Antibody Fv variants against a Bacillota helix-turn-helix protein

The binder, an antibody Fv, covered a patch of helices and connecting loops on a DNA-binding helix-turn-helix protein from Bacillota. The heavy chain lay over the end of one helix, the tryptophan-bearing loop after it and part of a later helix. The light chain took the start of that first helix and the helix just beyond the loop. All structures and binding effects here were computed rather than measured, and may be mistaken.

Target sequence: MTISQAIGERILSLCKTRNITVNHLADMSGVWQSTLSEIVRGVSRNPRIKTLYQIATGFGMTLSEFLDFPEMNEVEFDDFN

Starting Fv: VH: EVQLVQSGAEVKKPGESLKISCKGSGYTSLLDWSGWVRQMPGKGLEWMGIIFLQFGHLRYSPSFQGQVTISADKSITTAYLQWSSLKASDTAMYYCARSAIENGEFQLHWGQGTLVTVSS VL: DIVMTQTPLSSPVTLGQPASISCRSSQSLVDFQGVQLLYWLQQRPGQPPRLLIYEGSNRFSGVPDRFSGSGAGTDFTLKISRVEAEDVGVYYCMQSVDGKWTFGGGTKVEIK

A model of the two together, with the target as the first chain:
């Protein structure tokens, strides 16, 4: 899976465990619904690090905690092509 | 319990500046949106803009872009609405509102309103 | 920009009878996960608005069960099953797509 897909799946997984929607995350993080939708749906190829920081903050996590999941270590960067 | 307390009523003349405030209490975090809503006498609700307290991200309604300034001081959980030069047509009730998510439930809390009267 | 249209403008009702308020949006209010970004507010005379229904049909905590929201996409309805004297006021629908709040024109509920 690509880095953007891995991040999108991480967001969805965390939303599921917290019993919130992606729209709720938008409200909790200060990230616009449209931006968050593009990341989750895999349309945003390279989410900005600042945006990921906001998302992590919305989950009550540091950025390093948010990025600390196994799939992140096995991502493919096909979008460099 | 979330409470929003707005600054008191204002009587002003055209051309004067004004800054009104909305102070929140009972928050567990700053992960919320503070919005400003105008209600002209006898009229409906009009969204003016919104600010995310934690990061200061802003969005204005097109009708109010350039007409007012929205700002926040997160250290005292306060949002502001400001005019550099008031007009008689600015006479209205101004509400602040806070939207947030608490325990998976959408929240929308309202201040008591600030009446602004602009007359010569 | 999304336009919200409420009907009726005024709804005089006999005490204890039902009231129904319609809200129509110019664009679908459903997000990619199926959440209806539509809200209902009540403004009693001389008071600020308060939240009644969020995300189309969810009753906010403390709101009496005589209030119900229904609908999807572009067409939404607020129902009051038995109007009480305390229900007098103006009701607004609101959408929140992408942080932009747009209100309907309001519906005045009054006892006749």
């Amino acid at each position: 899976m690509t880095i953007s897909q891995a991040i999108g799946e991480r967001i969805l997984s965390l939303c599921k465990t917290r019993n919130i929607t992606v729209n709720h995350l938008a409200d909790m993080s200060g990230v616009w619904q449209s931006t968050l939708s593009e990341i989750v749906r895999g349309v945003s190829r390279n989410p900005r690090i600042k945006t990921l920081y906001q998302i992590a903050t919305g989950f009550g996590m540091t950025l390093s905690e948010f990025l600390d999941f196994p799939e992140m270590n096995e991502v493919e960067f096909d979008d460099f092509n | 319990e979330v409470q929003l307390v707005q600054s008191g009523a204002e009587v002003k003349k055209p051309g004067e500046s004004l800054k009104i405030s909305c102070k929140g209490s009972g928050y567990t975090s700053l992960l919320d949106w503070s919005g400003w809503v105008r209600q002209m006498p006898g009229k409906g609700l009009e969204w003016m803009g919104i600010i995310f307290l934690q990061f200061g991200h802003l969005r204005y309604s097109p009708s109010f872009q350039g007409q007012v300034t929205i700002s926040a001081d997160k250290s005292i959980t306060t949002a502001y609405l400001q005019w550099s030069s008031l007009k008689a047509s600015d006479t209205a009730m101004y509400y602040c509102a806070r939207s947030a998510i608490e325990n998976g439930e959408f929240q929308l809390h309202w201040g008591q309103g600030t009446l602004v009267t602009v007359s010569s | 920009d999304i336009v919200m249209t409420q009907t009726p403008l005024s709804s005089p009702v006999t005490l204890g009878q039902p009231a129904s308020i319609s809200c129509r949006s110019s664009q679908s209010l459903v997000d990619f996960q199926g959440v209806q970004l539509l809200y209902w507010l009540q403004q009693r005379p001389g008071q600020p608005p308060r939240l009644l229904i969020y995300e189309g049909s969810n009753r906010f905590s403390g709101v009496p069960d005589r209030f119900s929201g229904s609908g999807a996409g572009t067409d939404f309805t607020l129902k009051i099953s038995r109007v009480e004297a305390e229900d007098v006021g103006v009701y607004y629908c609101m959408q929140s797509v992408d942080g932009k709040w747009t209100f309907g024109g309001g519906t005045k509920v009054e006892i006749k």

Numbering is sequential along each chain and follows no antibody scheme. Residues marked heavy or light belong to the binder. Each mutant was made from, and compared with, the best design up to that point, called the baseline.

1. Light Ser96Thr changed a CDR-L3 residue whose backbone hydrogen-bonded to target Gln33. Next to the baseline, the mutant was predicted to bind about equally well, and it was not kept. Threonine made the same bond, although heavy His57 no longer rested against target Gln54. A main-chain contact was presumably indifferent to the extra methyl group.

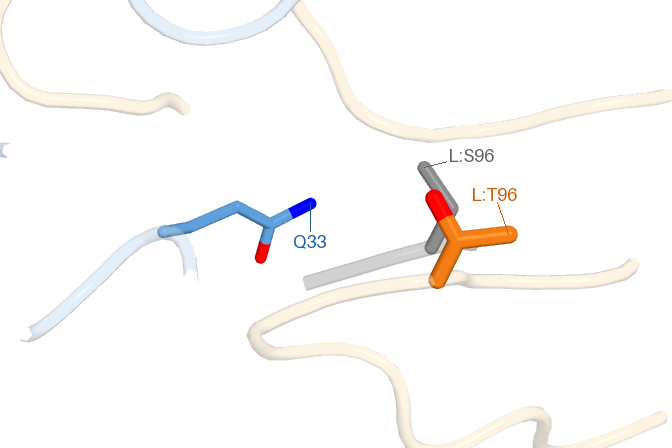
Light Ser96Thr beside target Gln33, with the old side chain gray, the new one orange and the target blue. Dashes in these pictures mark polar contacts in a single prediction; the discussion ignores those that don't recur across predictions.

2. Light Gly99Gln put a side chain on a CDR-L3 glycine that only grazed target Trp32 and Gln33. Introducing it raised the predicted affinity greatly, and this mutant became the baseline. The glutamine packed against both residues and hydrogen-bonded to the backbone of target Gln33. It probably filled an empty space, with its methylenes supplying surface and its amide finding a polar partner.

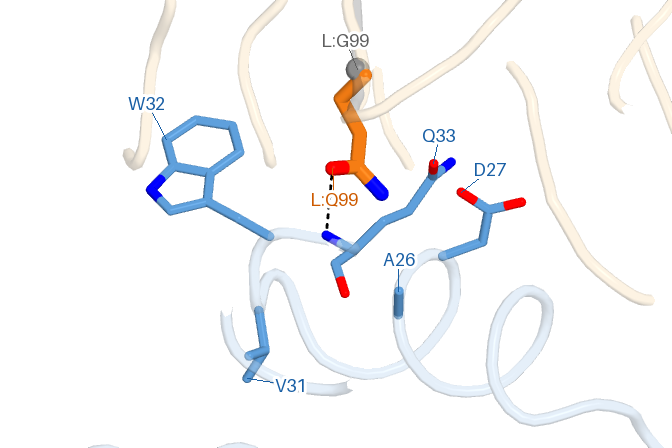
Light Gly99Gln with target Ala26, Asp27, Val31, Trp32 and Gln33.

3. Heavy Ser99Val and heavy Gly104Leu came together in CDR-H3. The serine had no consistent target contact, and the glycine brushed target Asn19, Ile20 and His24. The pair was expected to leave the Fv better able to bind, and both were carried forward. The valine settled against target Asp27, while the leucine only skimmed the glycine's neighbours and target Arg18. Added packing was a plausible cause, but neither mutation was tried alone.

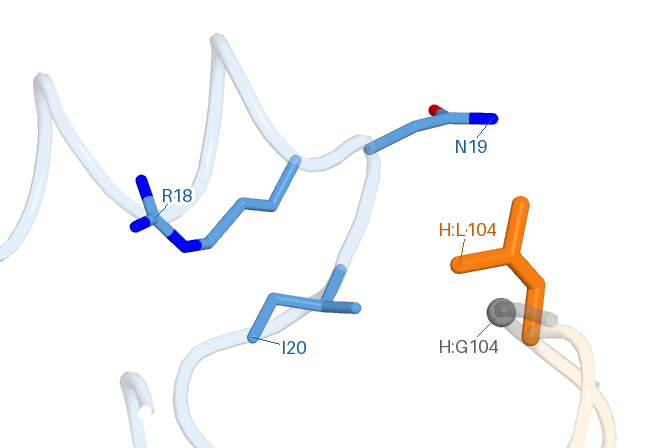
Heavy Gly104Leu with target Arg18, Asn19 and Ile20.

4. Heavy Arg59Thr shortened a CDR-H2 side chain that lay against target Trp32. Binding after this mutation was reduced, as modelled, and the baseline stood. Threonine hardly reached the indole. Light Gln99 also gained a hydrogen bond to target Asp27 while losing its packing and bond with target Gln33. Arginine's length and flat guanidinium group likely suited the tryptophan ring better than a short, branched side chain did.

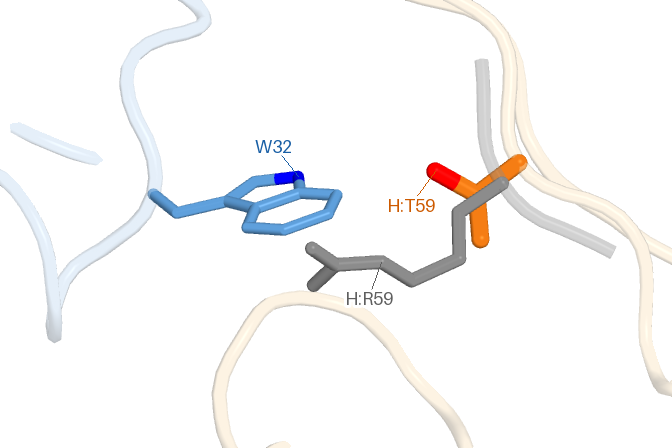
Heavy Arg59Thr with target Trp32.

5. Light Gln99Asn removed a methylene from the residue that packed against target Trp32 and Gln33 and bonded to the latter's backbone. The prediction amounted to a setback, so glutamine stayed. Asparagine preserved those contacts, but neighbouring light Asp98 lost its bond to the backbone of target Gln33 and its packing against target Ser34. The shorter amide may have reached its partner only by shifting the loop.

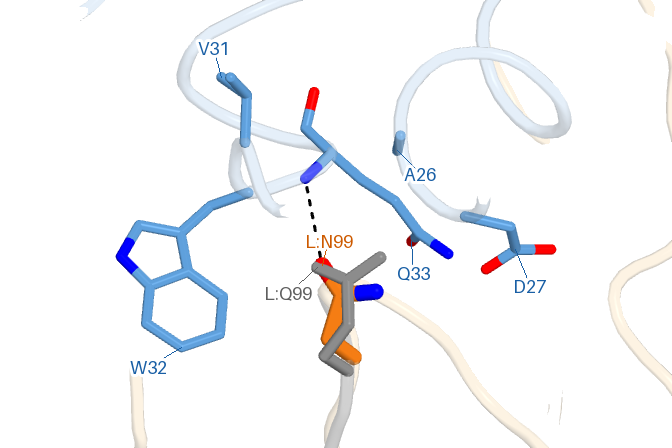
Light Gln99Asn with target Ala26, Asp27, Val31, Trp32 and Gln33.

6. Heavy Leu104Val trimmed a residue in glancing contact with target Arg18, Asn19, Ile20 and His24. Compared with the baseline, the mutant was computed to bind about as well, and leucine was retained. Valine did pack against target Ile20, but a small contact at the edge of the interface apparently counted for little.

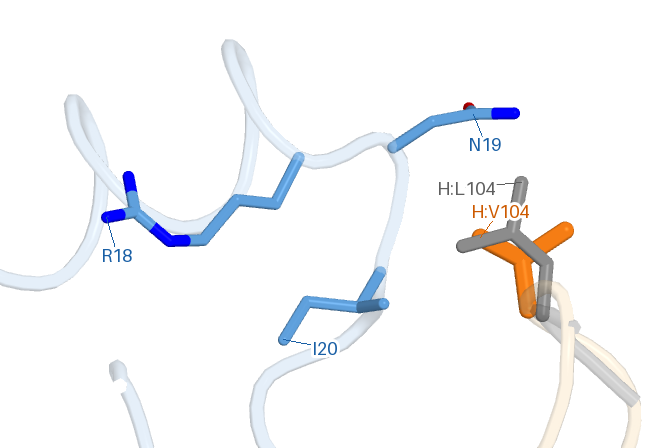
Heavy Leu104Val with target Arg18, Asn19 and Ile20.

7. Light Asp98Met replaced a CDR-L3 aspartate that hydrogen-bonded to the backbone of target Gln33 and Ser34, and also bonded to and packed against that serine's side chain. Its own backbone bonded to target Gln33. Introducing methionine lowered the predicted affinity sharply, and the mutant was dropped. Only the bond from its own backbone and the packing survived, and a bond gained between heavy His57 and target Gln54 did not compensate. Backbone NH groups are exposed at the start of a helix, so the carboxylate probably capped this one, which methionine could not do.

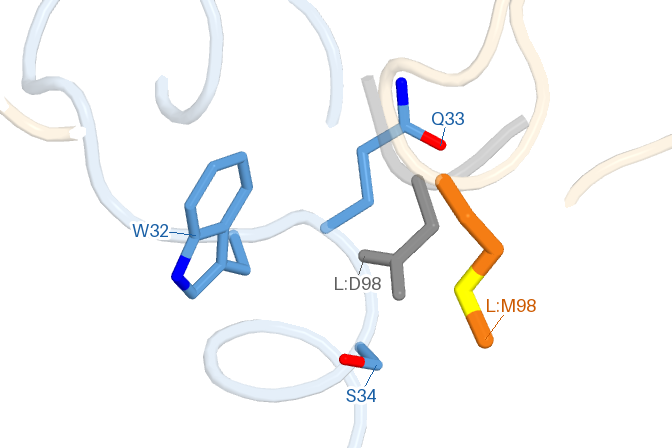
Light Asp98Met with target Trp32, Gln33 and Ser34.

8. Light Phe32Glu put an acid in place of a CDR-L1 ring that sat among target Val22, Ser37, Val40 and Arg41. The change was predicted to leave the Fv less able to bind, and phenylalanine stayed. Glutamate hydrogen-bonded to target Ser37 and still lay against Arg41, but lost both valines. Covering that nonpolar patch seemed to be worth more than a new polar bond.

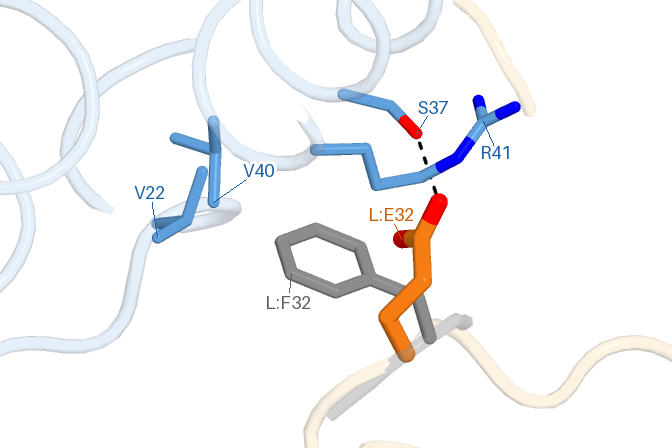
Light Phe32Glu with target Val22, Ser37, Val40 and Arg41.

9. Heavy Trp33Ile removed a CDR-H1 indole that spanned target Asp27, Gly30 and Trp32 and hydrogen-bonded to the backbone of target Ala26. Modelled binding afterwards was reduced, and the baseline was unchanged. Isoleucine touched only target Asp27. Heavy Ile101 lost its packing on that aspartate, while light Gln99 gained a bond to it. The likely trouble was that isoleucine had neither the breadth of the indole nor its NH donor.

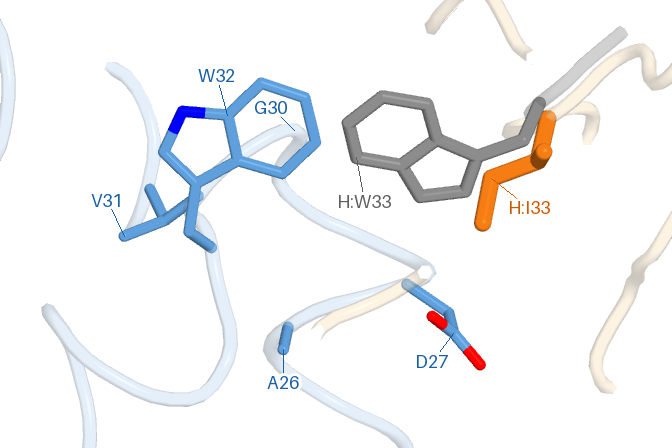
Heavy Trp33Ile with target Ala26, Asp27, Gly30, Val31 and Trp32.

10. Heavy Asp32Tyr, heavy Phe52His and light Gln36Asn were combined. The aspartate grazed target Asp27, the phenylalanine covered target Met28, Ser29 and Gly30, and the glutamine had no lasting contact. In sum the change was predicted to be neutral, and none of it was kept. Histidine packed only on target Gly30 but bonded to the backbone there and at Asp27, while the tyrosine and asparagine stayed as detached as their predecessors. Nearby, heavy Leu31 and Phe55 gained packing, heavy Trp33 switched its bond to target Asp27, and heavy His57 and Val99 lost contacts. Gains and losses may simply have cancelled.

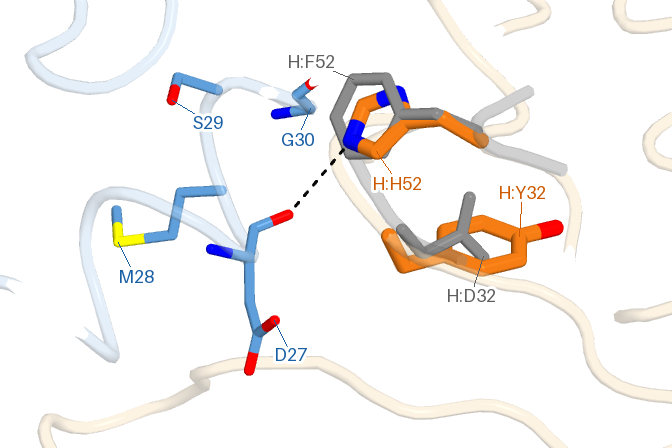
Heavy Phe52His and heavy Asp32Tyr with target Asp27, Met28, Ser29 and Gly30.

11. Heavy Arg59Leu, light Phe32Leu and light Leu37Ser altered the residues resting on target Trp32, the patch around target Val22 and Val40, and target Asn23, respectively. Next to the baseline, this mutant was predicted to bind far worse, and it was discarded. Heavy Leu59 still met the tryptophan, but light Leu32 held only target Arg41, and light Ser37 scarcely reached Asn23. Light Gln99 let go of target Gln33, although light Asp31 picked up target Asn23 and light Gln33 met target Thr21. Thinner light-chain packing was a likely cause, but no single mutation could be blamed.

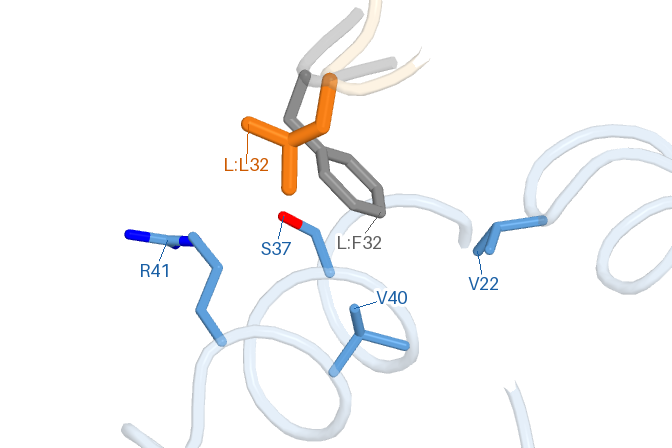
Light Phe32Leu with target Val22, Ser37, Val40 and Arg41.

12. Heavy Ile101Pro was paired with light Asp98Ile. The original isoleucine lay across target His24, Asp27 and Met28, and the aspartate held the hydrogen-bond network at target Gln33 and Ser34. Introducing the pair cut the predicted affinity severely, and the baseline stood. The complex could not be modelled reliably, so there were no new contacts to interpret. Losing the carboxylate probably hurt, as in mutant 7, and proline may also have distorted CDR-H3.

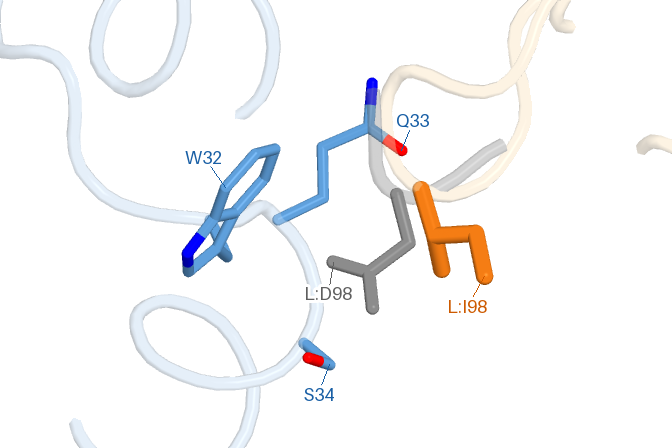
Light Asp98Ile with target Trp32, Gln33 and Ser34.

13. Heavy His57Asn changed a CDR-H2 residue whose contact in the baseline was a hydrogen bond to the backbone of target Gly30. It was expected to leave the Fv better able to bind, and the mutant became the baseline. Asparagine kept that bond, also bonded to target Gln54, and packed against target Gly30 and Trp32. The compact amide seemed to bridge the loop and the later helix more readily than the imidazole had.

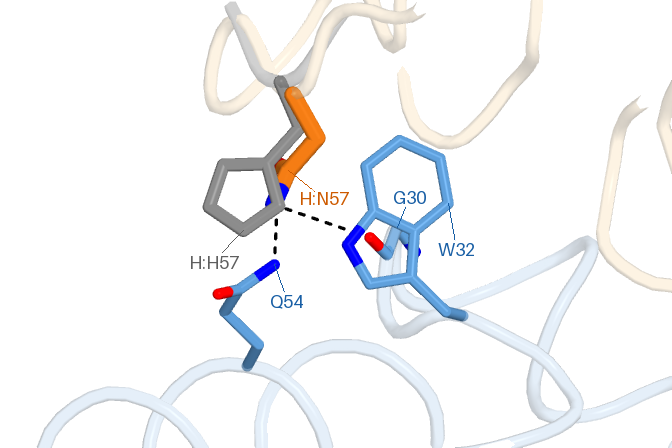
Heavy His57Asn with target Gly30, Trp32 and Gln54.

14. Heavy Asp32Tyr, heavy Leu104Gly and light Val97Leu were made together. The aspartate brushed target Asp27, the leucine by now rested on target Asn19, and the valine grazed target Gln33. Binding after these mutations was improved, by prediction, and all were carried forward. Each new residue made only marginal contact, but heavy Trp33 moved its bond from the backbone of target Ala26 to Asp27, and light Gln99 also bonded to that aspartate. The benefit may have been indirect, although each of those bonds had appeared in mutants that did not improve. The contacts thus gave no clear explanation and singled out no mutation.

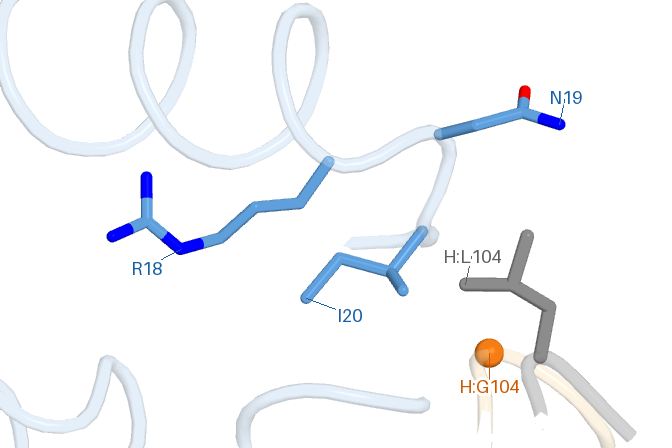
Heavy Leu104Gly with target Arg18, Asn19 and Ile20.

15. Heavy Arg59His came with light Gln33Pro. The arginine lay on target Trp32, and the glutamine packed against target Val22 and bonded to its backbone. The computed result was a setback, and neither was kept. Histidine maintained the tryptophan contact, but proline had no stable hold on the target. Light Ser96 lost its bond to target Gln33, light Asp98 lost its packing on target Ser34, and heavy Trp33 bonded to target Ala26 again instead of Asp27. Losing the glutamine's contacts was a plausible cause, though histidine may have contributed.

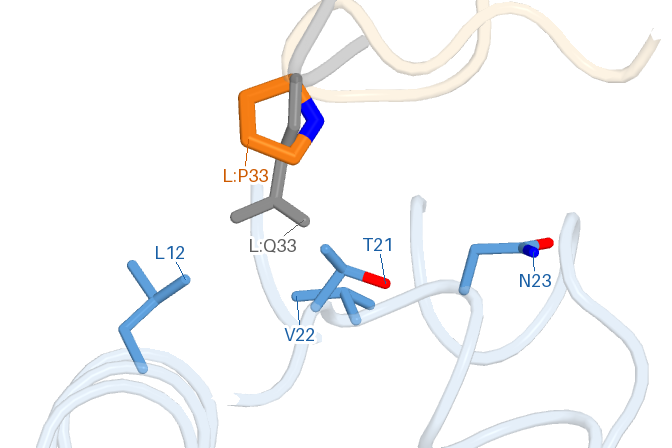
Light Gln33Pro with target Leu12, Thr21, Val22 and Asn23.

The best design overall was mutant 14, which was predicted to bind far better than the starting Fv. It carried heavy Asp32Tyr, His57Asn and Ser99Val with light Val97Leu and Gly99Gln, heavy position 104 having returned to glycine.

Final Fv: VH: EVQLVQSGAEVKKPGESLKISCKGSGYTSLLYWSGWVRQMPGKGLEWMGIIFLQFGNLRYSPSFQGQVTISADKSITTAYLQWSSLKASDTAMYYCARVAIENGEFQLHWGQGTLVTVSS VL: DIVMTQTPLSSPVTLGQPASISCRSSQSLVDFQGVQLLYWLQQRPGQPPRLLIYEGSNRFSGVPDRFSGSGAGTDFTLKISRVEAEDVGVYYCMQSLDQKWTFGGGTKVEIK

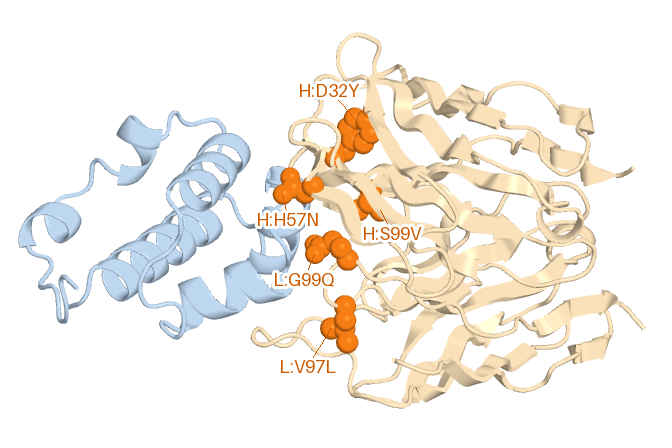
The whole final complex, with the target pale blue, the binder pale orange and side chains that differ from the start as orange spheres.

The predictions favored a close polar fit between CDR-L3 and target Trp32 to Ser34: aspartate at light 98 to meet the start of the helix, and glutamine at light 99, which did better than glycine or asparagine. They also favored broad aromatic side chains, with light Phe32 over target Val22 and Val40 and heavy Trp33 across target Asp27, Gly30 and Trp32. In CDR-H2 they preferred a small amide at heavy 57, between target Gly30 and Gln54, and a long arginine at heavy 59 against target Trp32. Heavy Val99 and Ile101 and light Gln33 and Leu37 looked worth keeping, though only combined mutations spoke for them, while heavy 104 appeared tolerant. The changes to avoid, on these predictions, were a hydrophobic residue in place of the light 98 carboxylate, an acid over the target's valine patch, and cutting back heavy Trp33, heavy Arg59 or light Gln99 around the target's tryptophan.